# Side-chain preferences of a minibinder against an ester cyclase

The binder covers a largely hydrophobic surface of an ester cyclase from Chloroflexota. Helical segments rich in leucine form its center, flanked by a methionine-bearing loop on one side and a proline-containing stretch near the C-terminus on the other.

Target sequence: MSNDTNKALVLASIDEGWNTQRLSIFDELFAPDLVDHSVPRDLPATRDGTKTHAARYWSAFPDLRITIDDQIAEADKVVTRWTAHGTHTGRLMGVPPTGKSVIVTGIRVDRVFGGRIVETWAEFDQLGMLLQLGVASALTPSAPAVG

Starting design, a helical minibinder of 94 residues: GFTKDDLVELMEALMWIVENQEGRATDEQLDELEDILEEMLEAIEEEEGGDEDSEESSEAAELLQVIKELTEEDLDLFEDLLDAVKEIKRRRRQ

This is the structural model for those sequences.
């Protein structure tokens, strides 16, 4: 309802859901009919798709931590600017574990109705993430190995 | 290890990123990606870059082996990705 209440809901989805890796928080904070526009094409744009998407990142970055840099709320929408940190120890997007740490930034937009998140959009620097993982060394046979 | 399916998955992810997040990519990131793709395509065109036991990097040998398994459709994807990166850079210079 209020901007502060809407911000708190989205903050909880990050701090209590993403940062603690608790899927049950997603069931509490996202509507059953959530539309998540940010899930990859091989996943449904649903709450279950969101959970699977999150689990993929947790598998790749078991120490994943998202910090909220800024939030703006207007009407039924919350915009959250965030930074994520993690160490790459699981497979992601065809890249086997590299052991490298990444820092990426992103923006998430959430629409709130009835005390739950009903629609979400998110974008983050995926190219920057892959380059930080050192895919250059993995994709180029002439690149020198660094021990 | 690293398989042909892994390489294709990575290339598909990169293609999606280039198609859907063009505005986020910096000039430096696009330059780096272009260089990677050109070197990879050069290695693919050679097919057998002398990757016997004489090489010290087992990762390079695994990549060259994966390259031998690529289909024509896989190669088209890689060429399309490079072309997409070059097109973005061309548009930015205008």
């Amino acid at each position: 309802m209020s901007n502060d209440t809407n911000k708190a809901l989205v903050l909880a989805s990050i701090d209590e859901g993403w940062n603690t890796q608790r899927l049950s928080i997603f069931d509490e904070l996202f509507a059953p009919d959530l539309v998540d526009h940010s899930v990859p094409r091989d996943l449904p744009a649903t709450r279950d798709g969101t959970k699977t998407h999150a689990a993929r990142y947790w598998s790749a970055f078991p120490d994943l931590r998202i910090t909220i840099d800024d939030q703006i709320a207007e009407a039924d929408k919350v915009v959250t600017r965030w930074t994520a940190h993690g160490t790459h120890t699981g497979r992601l997007m065809g890249v086997p574990p590299t052991g490298k740490s990444v820092i990426v930034t992103g923006i998430r937009v959430d629409r709130v109705f009835g005390g739950r998140i009903v629609e979400t959009w998110a974008e983050f620097d995926q190219l920057g993430m892959l380059l930080q993982l050192g895919v250059a060394s993995a994709l180029t046979p002439s690149a020198p190995a660094v021990g | 290890g690293f398989t042909k399916d892994d390489l294709v998955e990575l290339m598909e992810a990169l293609m999606w990123i280039v198609e859907n997040q063009e505005g986020r990519a910096t000039d430096e990131q696009l330059d780096e990606l272009e260089d990677i793709l050109e070197e990879m395509l050069e290695a693919i065109e050679e097919e057998e870059g002398g990757d016997e036991d004489s090489e010290e990097s087992s990762e390079a040998a695994e990549l060259l082996q994966v390259i031998k398994e690529l289909t024509e459709e896989d190669l088209d994807l890689f060429e399309d990705l490079l072309d997409a990166v070059k097109e973005i850079k061309r548009r930015r210079r205008q």

All structures and binding effects described here are computed, not measured. Each variant carries substitutions in the binder and is compared with the template, the best design up to that point.

## The target's M93 loop and P141 segment

The interface of E9->D is likely worse than that of the template. Binder E9, in helix 1, lies against target M93 and G94, which aspartate only grazes. Since the charge is unchanged, the shorter reach is the probable cause.

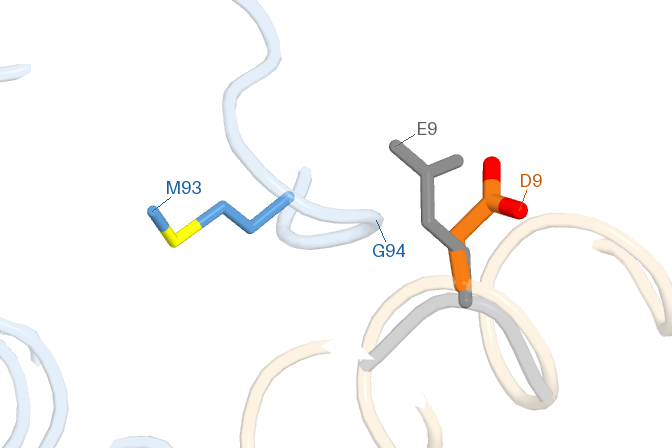
E9->D beside target M93 and G94, with the old side chain gray, the new one orange and target residues blue. The close-ups each come from a single predicted structure, whose polar contacts are dashed; only those that persist from model to model count as bonds in the text.

With Q21->M/L63->I/L64->F, predicted affinity falls sharply. Methionine in helix 1 loses the hydrogen bond from Q21 to the backbone of target F124. In helix 3, L63 rests on target L139, T140 and P141, whereas isoleucine reaches only P141. Binder F64 still meets that proline, but A60 no longer does. The losses may add up, and no single substitution can be blamed.

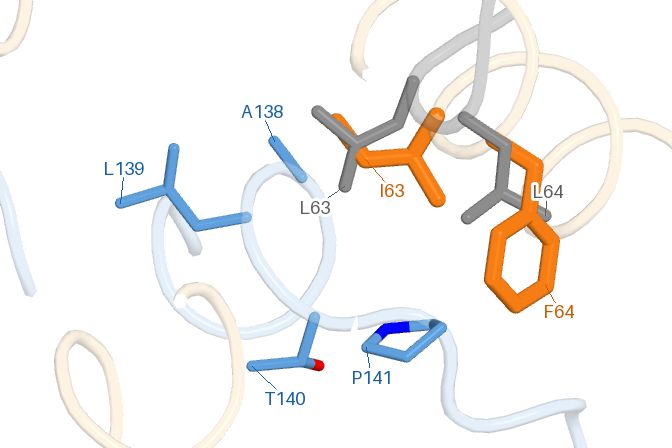
L63->I and L64->F near target A138, L139, T140 and P141.

For the A13->N variant, the interface is predicted to bind better. Alanine in helix 1 simply touches target M93. Asparagine keeps that contact and adds a hydrogen bond to the M93 backbone, a plausible source of the gain, since loops often leave backbone groups available. Elsewhere, binder L10 gains target G94 and binder Q29 hydrogen-bonds to target D125, while the Q21 hydrogen bond and the contact of L63 with target L139 disappear. This variant becomes the template.

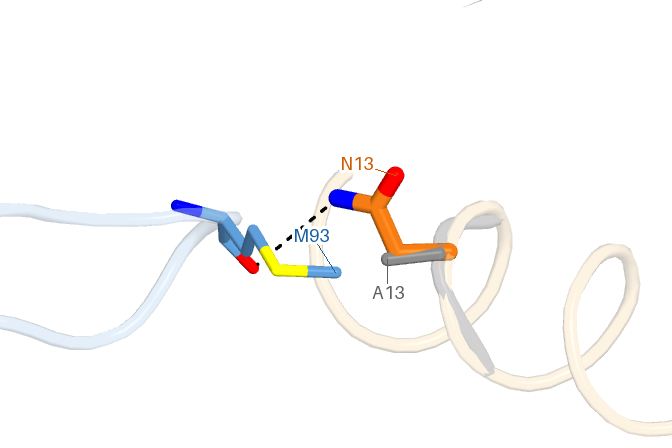
A13->N next to target M93.

With D6->Y/Q21->R/L64->I, the modelled binder may well bind less avidly. Tyrosine in helix 1 replaces the salt bridge between D6 and target R91 with packing against R91 and G94. Binder R21 forms a new salt bridge to target E123, and position 64 has no consistent contact before or after. The new ion pair may not repay the lost one, although the substitutions are not tested separately.

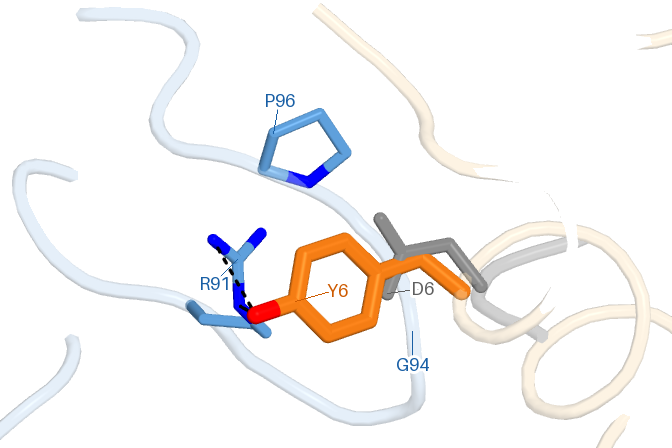
D6->Y with target R91, G94 and P96.

## The hydrophobic center around target L130

L10->H/E32->W/L33->F is predicted to be strongly unfavorable for binding. The variant has no reliable placement on the target, so its contacts are unknown. In the template, L10 nestles among target G94, V95, L130, V135 and L139, an environment likely to suit polar histidine poorly. In helix 2, E32 lies on target L131 and L33 skims target L127, so the larger aromatic rings could also interfere.

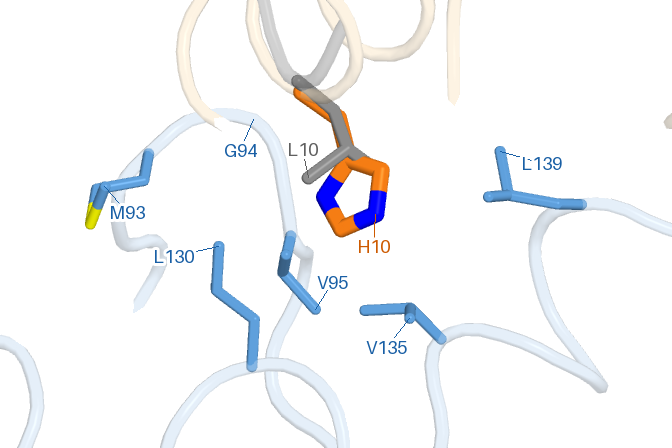
L10->H overlaid on the earlier design's pose, among target M93, G94, V95, L130, V135 and L139.

Per the model, I36->A/E59->Q/D76->A probably enhances recognition of the target. Alanine in helix 2 retains the contacts of isoleucine with target A136 and L139. Binder E32 now reaches target A136 and binder L63 meets target L139, while L10 loses target V95 and L139. The smaller side chain may let the helices settle differently, but removing two negative charges could also matter, even though positions 59 and 76 make no lasting contact. All three substitutions enter the template.

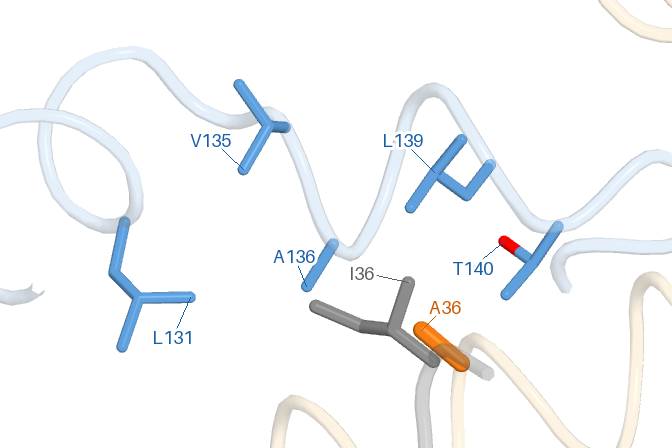
I36->A facing target L131, V135, A136, L139 and T140.

The interface of L14->K is likely far worse than that of the template. Binder L14, in helix 1, sits against target L130, and with lysine no dependable complex emerges. This lone substitution suggests that the hydrophobic center cannot accommodate a charge, though an effect on the binder's own fold is also possible.

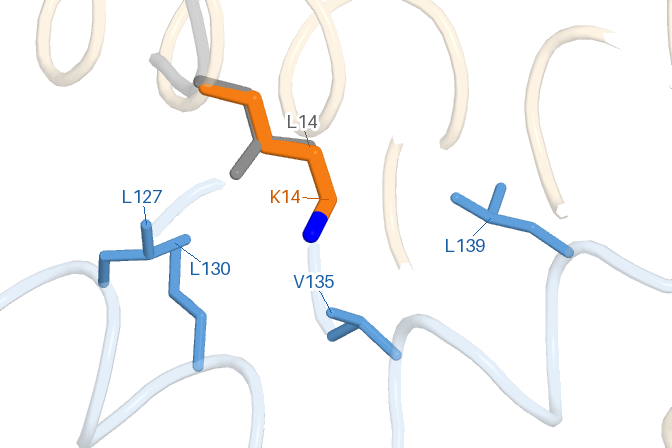
L14->K superimposed on the earlier design's pose, near target L127, L130, V135 and L139.

## The rim of the interface

With A25->I/E39->Q/E55->V, computed affinity stays roughly where it was, and the template is retained. Isoleucine in a binder loop firms up a marginal contact with target L127, while binder L14 loses target L130. Glutamine in helix 2 keeps the contact of E39 with target T140 but drops its hydrogen bond to S142. Loop position 55 remains off the interface. These changes either cancel or matter little.

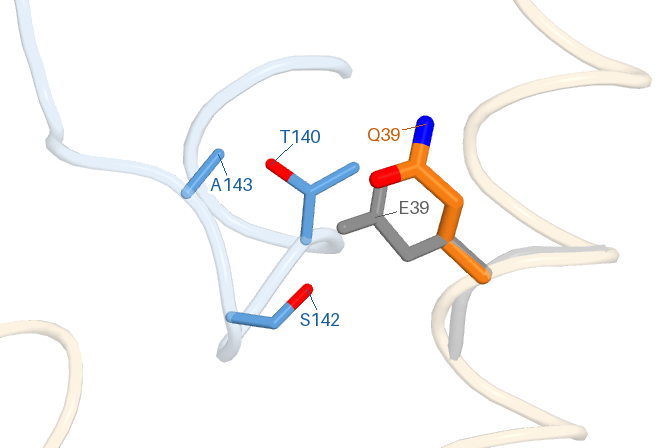
E39->Q, from the triple variant, with target T140, S142 and A143.

For E39->Q alone, the interface is expected to bind much as before. Again the contact with target T140 survives and the hydrogen bond to S142 does not. That bond seems to contribute little, perhaps because water can replace it at the edge of the site.

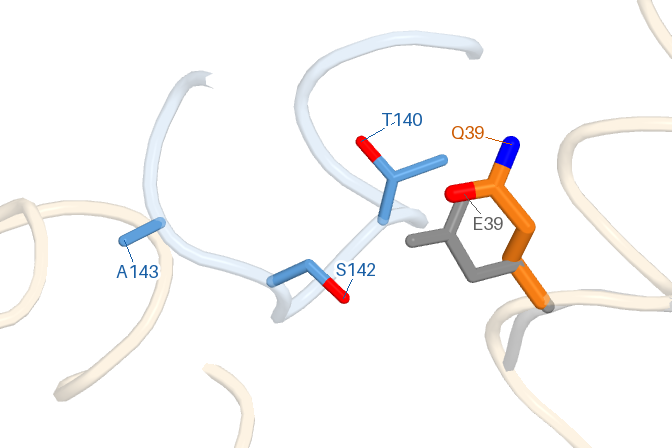
E39->Q as a single substitution, with target T140, S142 and A143.

With A60->G, the modelled binder may well hold the target about as tightly as the template does. Removing this methyl group from helix 3 leaves only a faint contact with target P141, so the original packing appears dispensable.

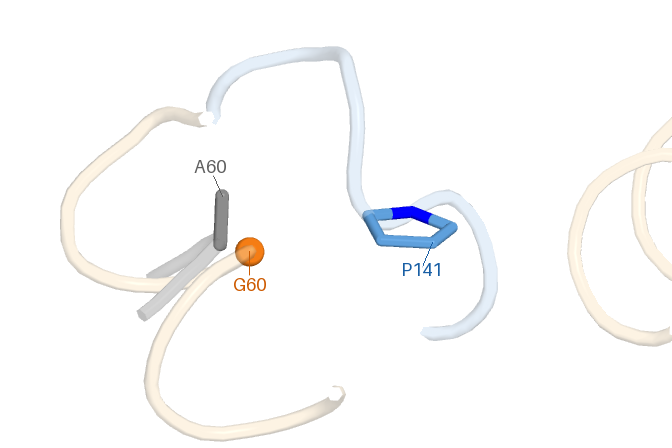
A60->G opposite target P141.

D5->E is predicted to be essentially neutral for binding. Neither side chain at this helix 1 position engages the target consistently, and the charge is conserved.

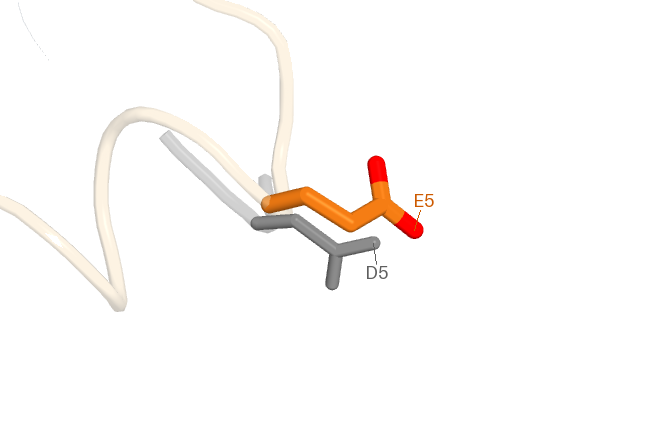
D5->E, with no target residue close enough to be drawn.

## Across the site, from target M93 to P141

Per the model, E9->R/Q29->T/A60->E probably impairs recognition severely. Each position keeps its target partners: M93 and G94 for R9, L127 and L131 for T29, and P141 for E60. Binder L63 loses target T140, but L10 regains target V95, and Q21 and R24 gain contacts with target E123. The contacts do not explain so large a decline. Reversing a charge near the loop bearing target R91, or placing one against P141, might contribute.

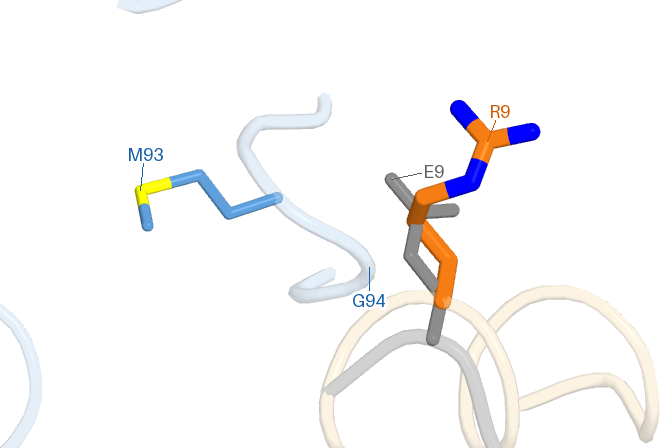
E9->R beside target M93 and G94.

The interface of A25->I alone is likely on a par with that of the template. As in the triple variant, isoleucine settles on target L127 while binder L14 loses target L130, so one hydrophobic contact may simply replace another. Because that loss is tolerated, the predicted harm of L14->K probably reflects more than a missing contact.

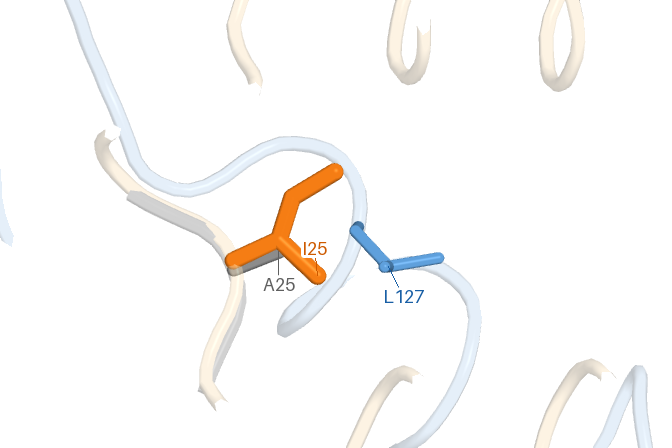
A25->I next to target L127.

With A43->M, predicted affinity hardly moves. Alanine in helix 2 lies against target P141, whereas methionine only brushes L139 and P141. Binder L63 also loses target T140, and L64 loses P141. The longer side chain appears to find no pocket to fill.

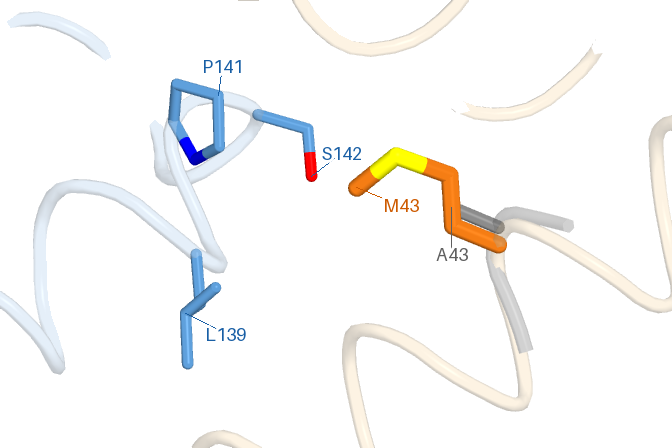
A43->M near target L139, P141 and S142.

For the L14->Q/I17->N/L63->F variant, the interface is predicted to bind far worse. No trustworthy arrangement of the complex is obtained. In the template, L14 covers target L130, I17 covers target Q126 and L127, and L63 spans target L139 to P141. Two polar amides in the hydrophobic face of helix 1 are a plausible cause, consistent with L14->K, but the bulkier F63 may share responsibility.

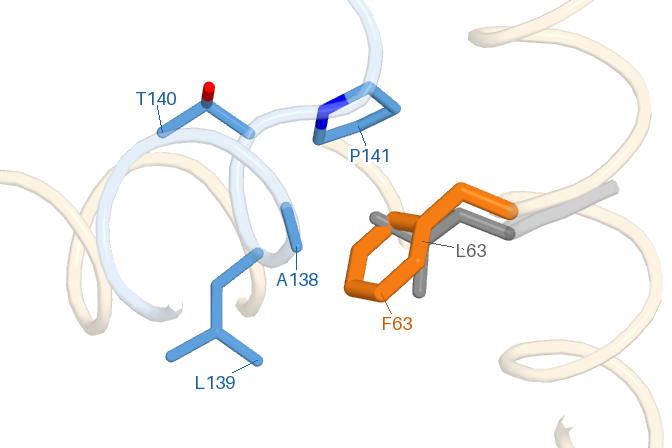
L63->F mapped onto the earlier design's pose, with target A138, L139, T140 and P141.

## The complete interface

The best design overall carries A13->N/I36->A/E59->Q/D76->A. It is predicted to bind better than the starting design, with a confidently modelled interface.

Final sequence: GFTKDDLVELMENLMWIVENQEGRATDEQLDELEDALEEMLEAIEEEEGGDEDSEESSQAAELLQVIKELTEEDLALFEDLLDAVKEIKRRRRQ

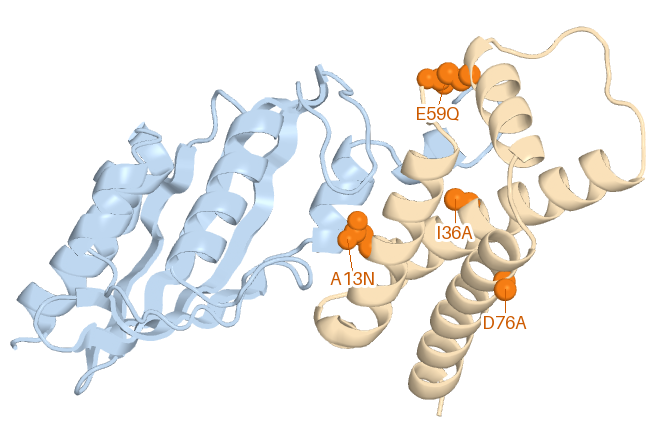
The final complex, with the target pale blue, the binder pale orange and side chains that differ from the start as orange spheres.

The predictions favor a hydrophobic face on helix 1, with binder L10, L14 and I17 covering the target surface around L127, L130 and V135, and with L63 of helix 3 against target L139 to P141. The evidence is most direct for position 14, since the others change only in combination. Along the target's M93 loop, they favor asparagine at binder position 13 to bond with the backbone, glutamate over aspartate at 9 and, less certainly, aspartate at 6 opposite target R91. A small alanine suffices at binder position 36, facing target A136 and L139.

The substitutions tried singly at binder positions 5, 25, 39, 43 and 60 make little predicted difference. The changes to avoid are charged or polar side chains in the hydrophobic center and a shorter side chain at position 9. More tentatively, the predictions disfavor combining a positive charge at 9 with threonine at 29 and a negative charge at 60, and introducing aromatic bulk at positions 32, 33, 63 or 64.